# Side-chain edits to a nanobody modelled against a pentapeptide repeat protein

## Sequences and site

The target was a pentapeptide repeat-containing protein from Enterobacteriaceae, possibly a single domain of it: MNSADLSKILEEHKVWITSMRESGSRANLRGANLRDADLRGADLCDADLCGANLRDANLRDADLCDADLRDAD

The starting binder was a 118-residue nanobody (VHH): QVQLVESGGGLVQAGGSLRLSCAASGSTSIPNYMGWYRQAPGKQRDFLAVISSTGSTYYADSVKGRFTISRDNAKNTAYLQMNSLKVEDTAVYYCAAATPEDRDEGYWGQGTQVTVSS

A model of the two together, with the target as the first chain:
Amino acid sequence: MNSADLSKILEEHKVWITSMRESGSRANLRGANLRDADLRGADLCDADLCGANLRDANLRDADLCDADLRDAD
Amino acid sequence: QVQLVESGGGLVQAGGSLRLSCAASGSTSIPNYMGWYRQAPGKQRDFLAVISSTGSTYYADSVKGRFTISRDNAKNTAYLQMNSLKVEDTAVYYCAAATPEDRDEGYWGQGTQVTVSS
Repeated sequence: MNSADLSKILEEHKVWITSMRESGSRANLRGANLRDADLRGADLCDADLCGANLRDANLRDADLCDADLRDAD
Repeated sequence: QVQLVESGGGLVQAGGSLRLSCAASGSTSIPNYMGWYRQAPGKQRDFLAVISSTGSTYYADSVKGRFTISRDNAKNTAYLQMNSLKVEDTAVYYCAAATPEDRDEGYWGQGTQVTVSS
């Protein structure tokens, strides 16, 4: 998955969070290829990461509370 | 369902401080987000701050450096510390929460009035 598509998904997720779920979209990264991705400081709380490939991704300071990480690498 | 009760509002002089509290009840899990918003008469509701259950925060630019959101997960309570208050901060302040078991909506409190006098 390219970085522009990832950035758009994360921006929509931020809107979903800050609007208290009234607008934007929950991040859908189910099965996404995020190998080597730079996710430092990303807010992924409540995101769908089921089956995502996170090998060698940088998750330093990322927030993953209540994220769905079933079958993620 | 989830009930939110705000407290700590009132009248304060410009330059002063207030601390708002929001107690959440009626859910079996702690909210994954709690937030603060405000609405002045005749205006749209403004986002101020939100905090996740793990402590991640977002702030509106208009309040950065003056307002601080925090939460106590053991008490299921969020706080808004408001410093250096200005007359333009006068509004009804609302607490809101989102839970992991209901992703379709957020829950809102009834609001508490904050009035800043010159």

Residues were numbered sequentially along each chain, without an antibody numbering scheme. All structures and outcomes came from computational prediction, not from laboratory measurement.

The site on the target had two parts. A helical stretch carrying Lys14, Trp16, Ile17 and Thr18 led into a loop with Met20, Arg21 and Glu22, with Arg26 nearby. Beside it lay acidic loops bearing Asp43, Asp46, Asp61, Asp63 and Asp66, together with Cys45 and Cys65. The nanobody's CDR3 and framework mainly covered the first part, and CDR1 and CDR2 mainly faced the second. Each trial was compared with the working design, meaning the best one up to that point.

## CDR3 at target Met20 and Arg21, CDR2 at Asp63

Trial 1 combined p.Ala96Val and p.Thr99Glu in CDR3, and ranked far worse. Binder Ala96 had rested against target Met20, while the backbone of binder Thr99 hydrogen-bonded to target Arg21. The variant could not be placed reliably on the target. Valine may have crowded the methionine, or glutamate may have been unwelcome near the acidic loops, but the two effects were not separated.

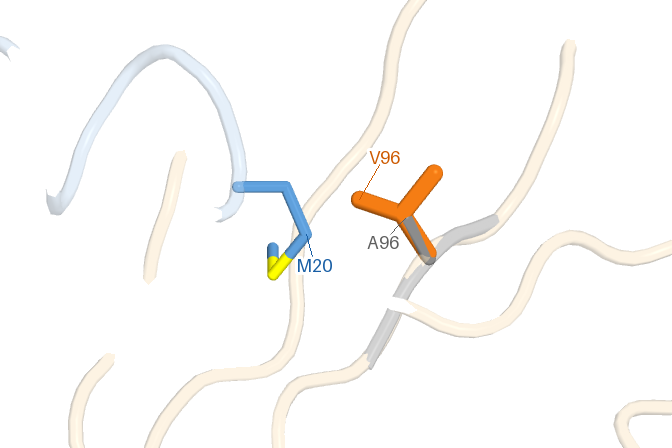
Binder p.Ala96Val is laid onto the earlier design's pose beside target Met20, with the old side chain gray, the new one orange and target residues blue. Each close-up shows one of several predicted models, with close polar atoms joined by dashes; the description keeps to bonds found in a majority of the models.

In trial 2, p.Ala98Gln underperformed in silico. The small binder alanine had sat against target Arg21, and with glutamine there the prediction gave no dependable complex. The longer polar side chain may have been hard to accommodate in this version of the binder.

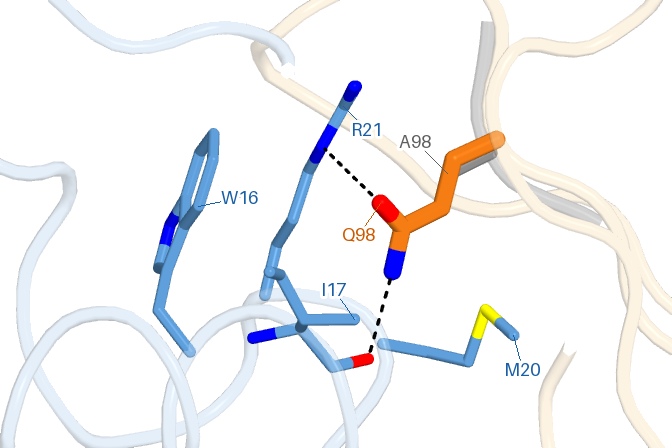
Binder p.Ala98Gln is shown with target Trp16, Ile17, Met20 and Arg21.

Trial 3 made p.Thr54Ser in CDR2 and left the ranking about the same. Serine kept the hydrogen bond to target Asp63 but gave up threonine's contact with target Cys65. The extra methyl group therefore appeared to add little, and the working design retained threonine.

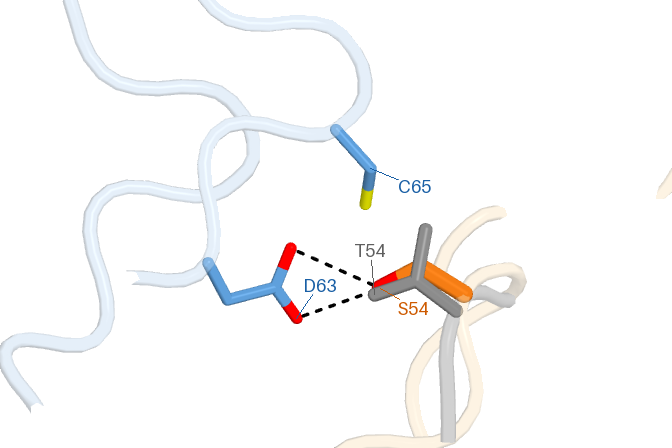
Binder p.Thr54Ser is shown with target Asp63 and Cys65.

The edit in trial 4, p.Glu105Arg, was predicted to improve binding and entered the working design. Binder Glu105 had only grazed target Met20 and Arg21, whereas Arg105 hydrogen-bonded to target Arg21 through its backbone. Because the new side chain formed no salt bridge, its effect was probably indirect, perhaps settling CDR3 or making the binder's charge better suited to an acidic target.

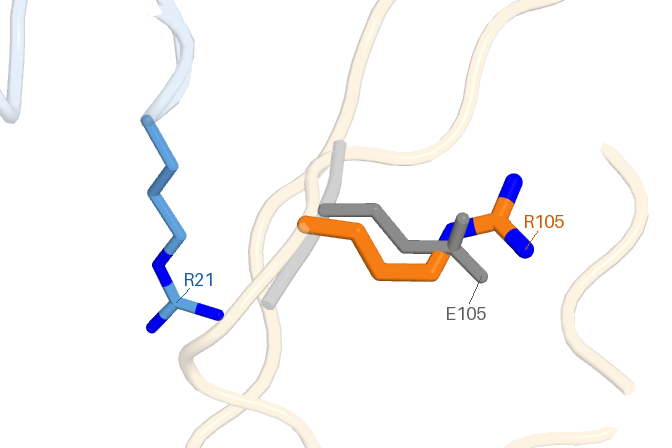
Binder p.Glu105Arg is shown with target Arg21.

## The surface from target Ile17 to the aspartate loops

Trial 5 paired p.Tyr58Val with p.Asp102Val and produced no appreciable change in rank. Binder Tyr58 had lain against target Ile17, Thr18 and Asp43, hydrogen-bonding to the aspartate, while valine merely brushed target Lys14 and Thr18. Binder position 102 kept its bond to target Arg21, which used the backbone. Either the tyrosine was dispensable or removing the negative charge at 102 offset its loss. Neither edit was kept.

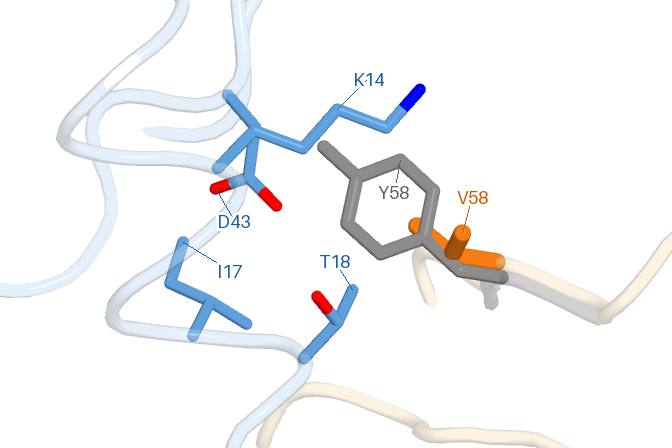
Binder p.Tyr58Val is shown with target Lys14, Ile17, Thr18 and Asp43.

With p.Gly106Thr, trial 6 ranked worse. Binder Gly106 had made only slight contact with target Met20 and Arg21, and threonine both pressed against Met20 and hydrogen-bonded to its backbone. Elsewhere, however, binder Asn32, Tyr33 and Arg105 lost hydrogen bonds to target Asp66, Asp43 and Arg21, respectively. The branched side chain seemed to gain local contact by shifting the rest of the interface.

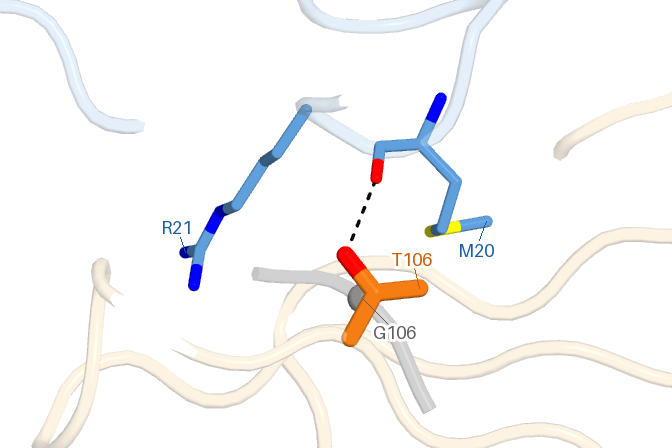
Binder p.Gly106Thr is shown with target Met20 and Arg21.

Trial 7 introduced p.Tyr33Ile in CDR1, which performed about as well as the working design and was not adopted. Isoleucine preserved the contacts with target Ile17 and Cys45 and added target Met20. Binder positions 33 and 58 both lost their hydrogen bonds to target Asp43, and binder Asn32 switched from target Asp66 to Asp46. Nonpolar bulk thus appeared able to stand in for the tyrosine.

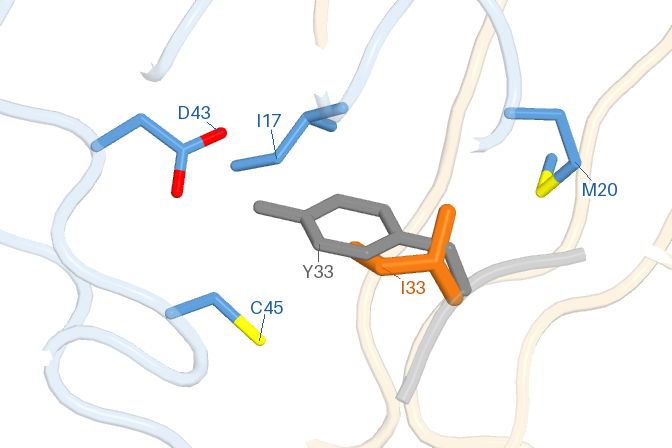
Binder p.Tyr33Ile is shown with target Ile17, Met20, Asp43 and Cys45.

In trial 8, p.Ser56Arg together with p.Ala98Gln outperformed the working design in silico, and both were carried forward. Binder Ser56 had hydrogen-bonded to target Asp63. Arginine formed a salt bridge there, lay against target Asp43 and reached the backbone of target Gly41, Ala42 and Asp61, as suits a long, positively charged hydrogen-bond donor. Binder Gln98 kept the contact with target Arg21, added target Met20 and bonded to the backbone of target Ile17.

Nearby, binder Gly106 gained a backbone-to-backbone bond with target Met20, and binder Asn32 traded its bonds to target Arg21 and Asp66 for one to Asp46. Glutamine had underperformed in trial 2, before either arginine was present, so its value may have depended on context. The gain could not be assigned to either edit alone.

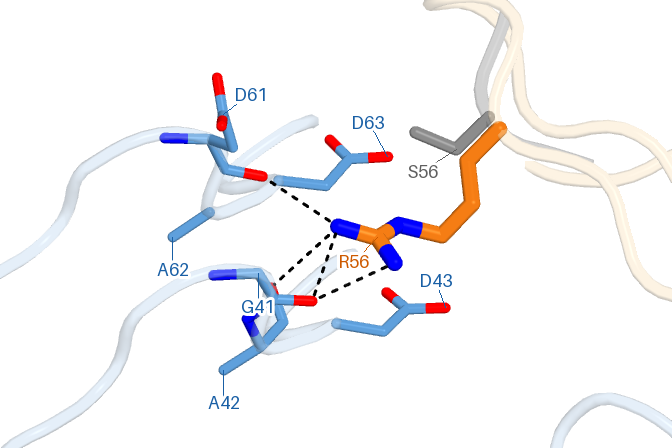
Binder p.Ser56Arg is shown with target Gly41, Ala42, Asp43, Asp61, Ala62 and Asp63.

## Charged contacts and the base of CDR3

Trial 9 tested p.Arg103Tyr, which was predicted to impair binding. Tyrosine still contacted target Trp16, Arg26 and Asp46, and it removed a positive charge from beside Arg26. The salt bridge to Asp46 disappeared, however, as did the backbone bond from binder Arg105 to target Arg21. Those losses apparently outweighed any relief from repulsion.

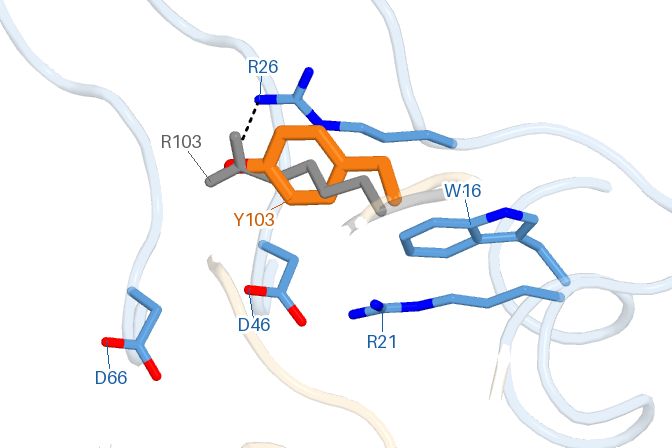
Binder p.Arg103Tyr is shown with target Trp16, Arg21, Arg26, Asp46 and Asp66.

The combination of p.Arg56Gly and p.Gly106Ala in trial 10 underperformed by a wide margin. Glycine at binder position 56 scarcely reached target Asp63, forfeiting the arginine's salt bridge and hydrogen bonds. Binder Ala106 touched target Met20 but lacked glycine's backbone bond to it. A new hydrogen bond from binder Gln98 to target Arg21 did not compensate. Losing the arginine was a plausible cause, although position 106 had also proved sensitive in trial 6.

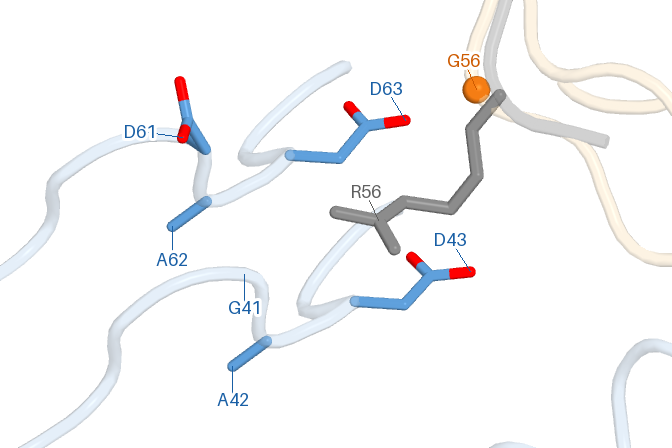
Binder p.Arg56Gly is shown with target Gly41, Ala42, Asp43, Asp61, Ala62 and Asp63.

Trial 11 placed p.Ser53Ile and p.Arg56Leu in CDR2 and ranked far worse. Binder Ser53 had been at the fringe of the interface near target Cys65, and the variant yielded no trustworthy binding geometry. Leucine cannot replace arginine's polar bonds to the acidic loops, which offered a likely explanation, but the bulkier isoleucine may also have contributed.

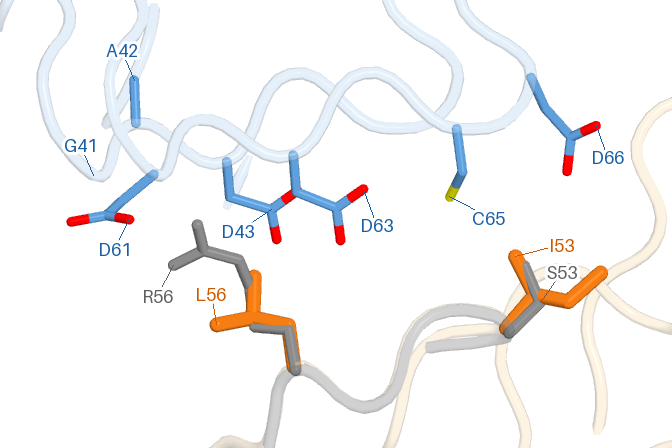
Binder p.Arg56Leu and p.Ser53Ile are shown with target Gly41, Ala42, Asp43, Asp61, Asp63, Cys65 and Asp66.

In trial 12, p.Ala97Met ranked worse. Both alanine and methionine made only marginal contact with target Met20, so the added bulk brought no new packing. Binder Asn32 moved its hydrogen bond from target Asp46 to Asp66, but the contacts did not clearly explain the decline.

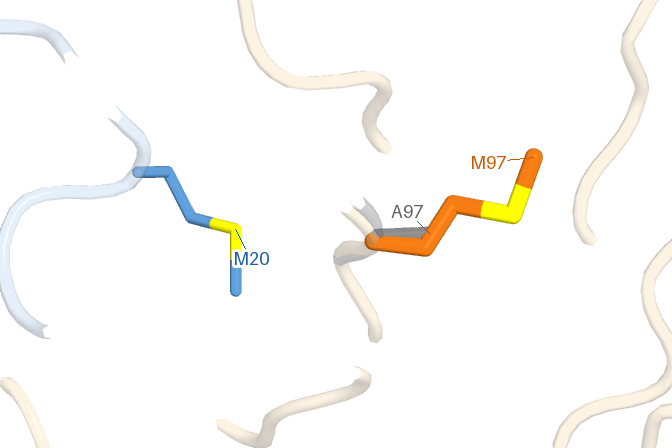
Binder p.Ala97Met is shown with target Met20.

Trial 13 restored the original glutamate through p.Arg105Glu and was predicted to impair binding severely. The backbone bond to target Arg21 gave way to glancing contact with target Met20 and Arg21, and binder Arg56 lost its bond to the backbone of target Ala42. As in trial 4, this single change showed a predicted preference for arginine over glutamate.

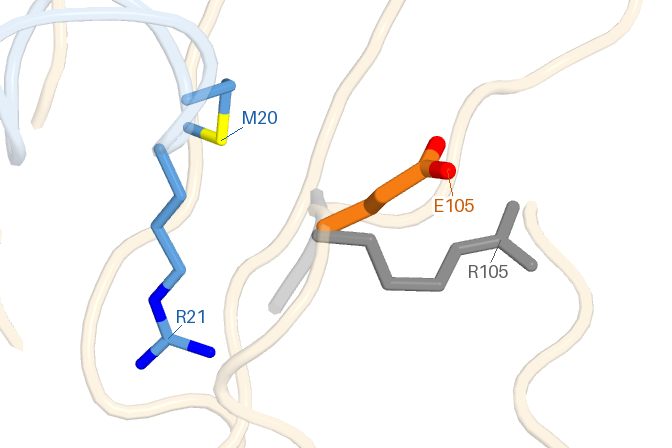
Binder p.Arg105Glu is shown with target Met20 and Arg21.

Trial 14, with p.Thr54Ala and p.Ala97Pro, underperformed heavily in silico. No reliable complex emerged. Alanine removed the hydroxyl through which threonine and serine had each bonded to target Asp63, while proline, near target Met20, could have distorted the binder's backbone at the base of CDR3. Either edit might have been responsible.

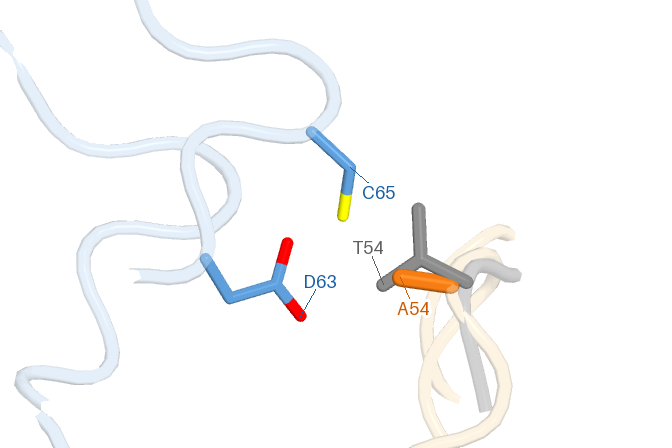
Binder p.Thr54Ala is laid onto the earlier design's pose beside target Asp63 and Cys65.

## CDR1 and CDR3 around target Ile17 and Asp46

In trial 15, p.Tyr33Ala ranked far worse. Binder Tyr33 had covered target Ile17 and Cys45 and bonded to target Asp43, whereas alanine only skimmed target Met20. Binder Asn32 also lost its bond to target Asp46, and binder Tyr58 its contact with target Ile17. Since isoleucine had been tolerated without a hydroxyl, the missing nonpolar bulk was the likelier cause.

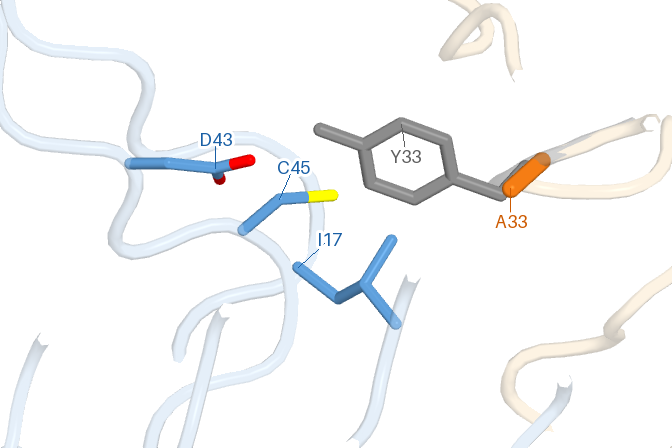
Binder p.Tyr33Ala is shown with target Ile17, Asp43 and Cys45.

Trial 16 made p.Asn32Ser, which ranked better and joined the working design. Asparagine had touched target Cys45 and bonded to target Asp46, whereas serine bonded to both Asp46 and Asp66. Binder Arg103 gained a bond to the backbone of target Asp66, keeping its salt bridge to Asp46 despite looser packing there, and binder Tyr58 lost contact with target Ile17. The compact hydroxyl side chain seemed to fit better between the aspartates.

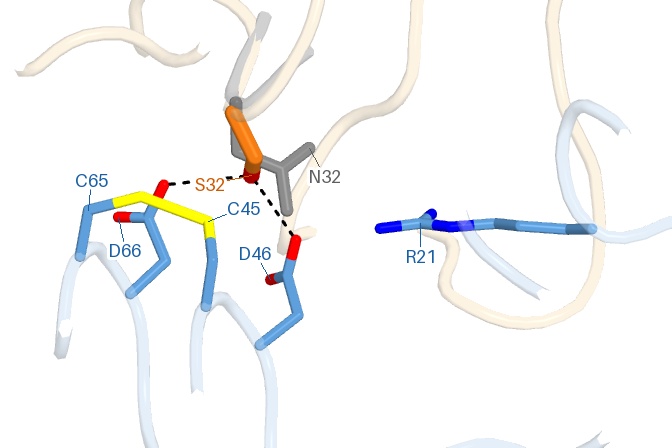
Binder p.Asn32Ser is shown with target Arg21, Cys45, Asp46, Cys65 and Asp66.

The p.Gln98Arg edit of trial 17 was predicted to impair binding sharply. Binder Gln98 had fitted against target Met20 and Arg21 while bonding to the backbone of target Ile17, and the arginine variant had no well-defined placement. Its greater length, or repulsion from target Arg21, may have prevented that fit.

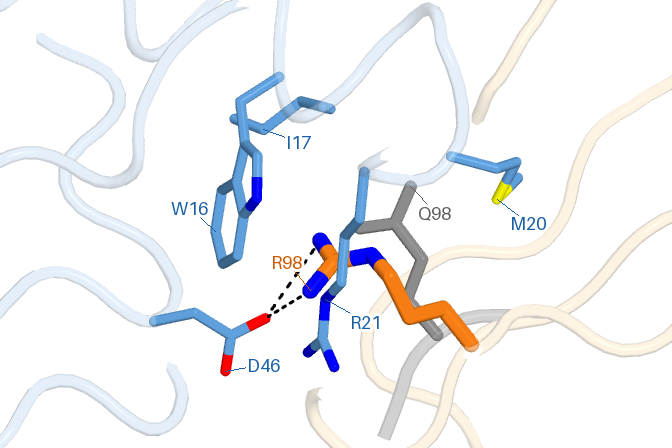
Binder p.Gln98Arg is shown with target Trp16, Ile17, Met20, Arg21 and Asp46.

Trial 18 combined p.Ala96Leu with p.Arg105His and ranked far worse. Its arrangement on the target was too uncertain for contacts to be read. Leucine may have crowded target Met20, as proposed for valine in trial 1. Histidine, usually uncharged, also replaced a favored arginine whose backbone had bonded to target Arg21, so neither edit could be singled out.

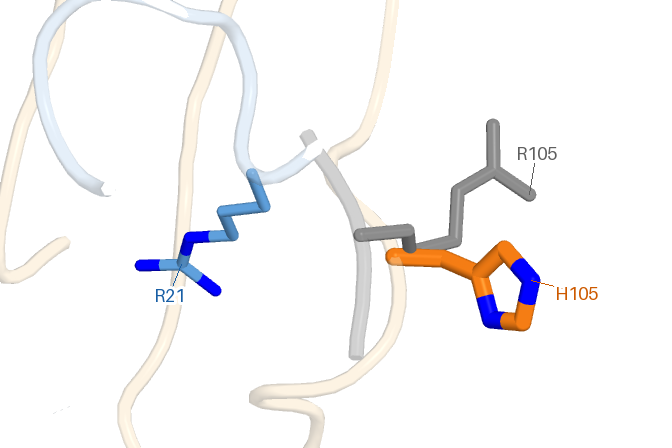
Binder p.Arg105His is shown with target Arg21.

## The resulting interface

The best design overall came from trial 16 and carried p.Asn32Ser, p.Ser56Arg, p.Ala98Gln and p.Glu105Arg. It ranked far better than the starting nanobody, and its interface was predicted with confidence.

Its sequence was: QVQLVESGGGLVQAGGSLRLSCAASGSTSIPSYMGWYRQAPGKQRDFLAVISSTGRTYYADSVKGRFTISRDNAKNTAYLQMNSLKVEDTAVYYCAAQTPEDRDRGYWGQGTQVTVSS

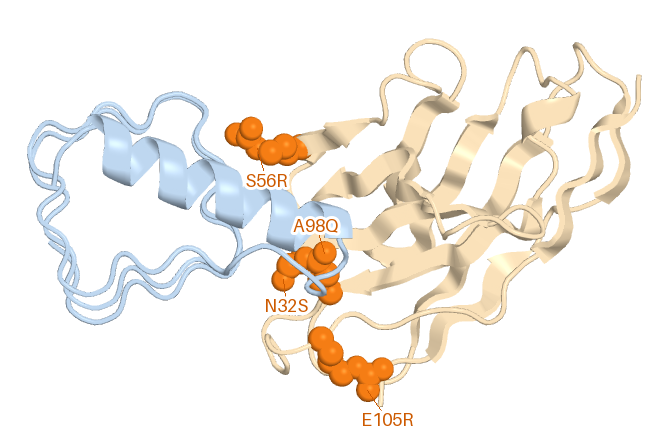
The whole final complex is shown with the target pale blue, the binder pale orange and the side chains that differ from the start as orange spheres.

Against the target's acidic loops, the predictions favored hydrogen-bond donors and positive charge. Binder Ser32 linked target Asp46 and Asp66, Arg103 paired with target Asp46, and Arg56 paired with target Asp63, although edits at 56 were never tested alone. Hydroxyls at binder positions 52 and 54 also engaged Asp63, with serine or threonine serving at 54. Over target Ile17 and Cys45, binder position 33 needed a large, mostly nonpolar side chain such as tyrosine or isoleucine.

Around target Met20 and Arg21, the predictions favored a close fit supported by backbone hydrogen bonds, with binder Arg105, Gly106 and, alongside the added arginines, Gln98. Framework residues Tyr37, Phe47 and Trp108 covered target Thr18 and Met20 but were never varied.

The changes to avoid, by these predictions, were alanine at binder position 33, arginine at 98, tyrosine at 103, glutamate at 105 and added bulk at 97 or 106. Enlarging binder Ala96 or removing Arg56 also looked unfavorable, on the weaker evidence of paired edits.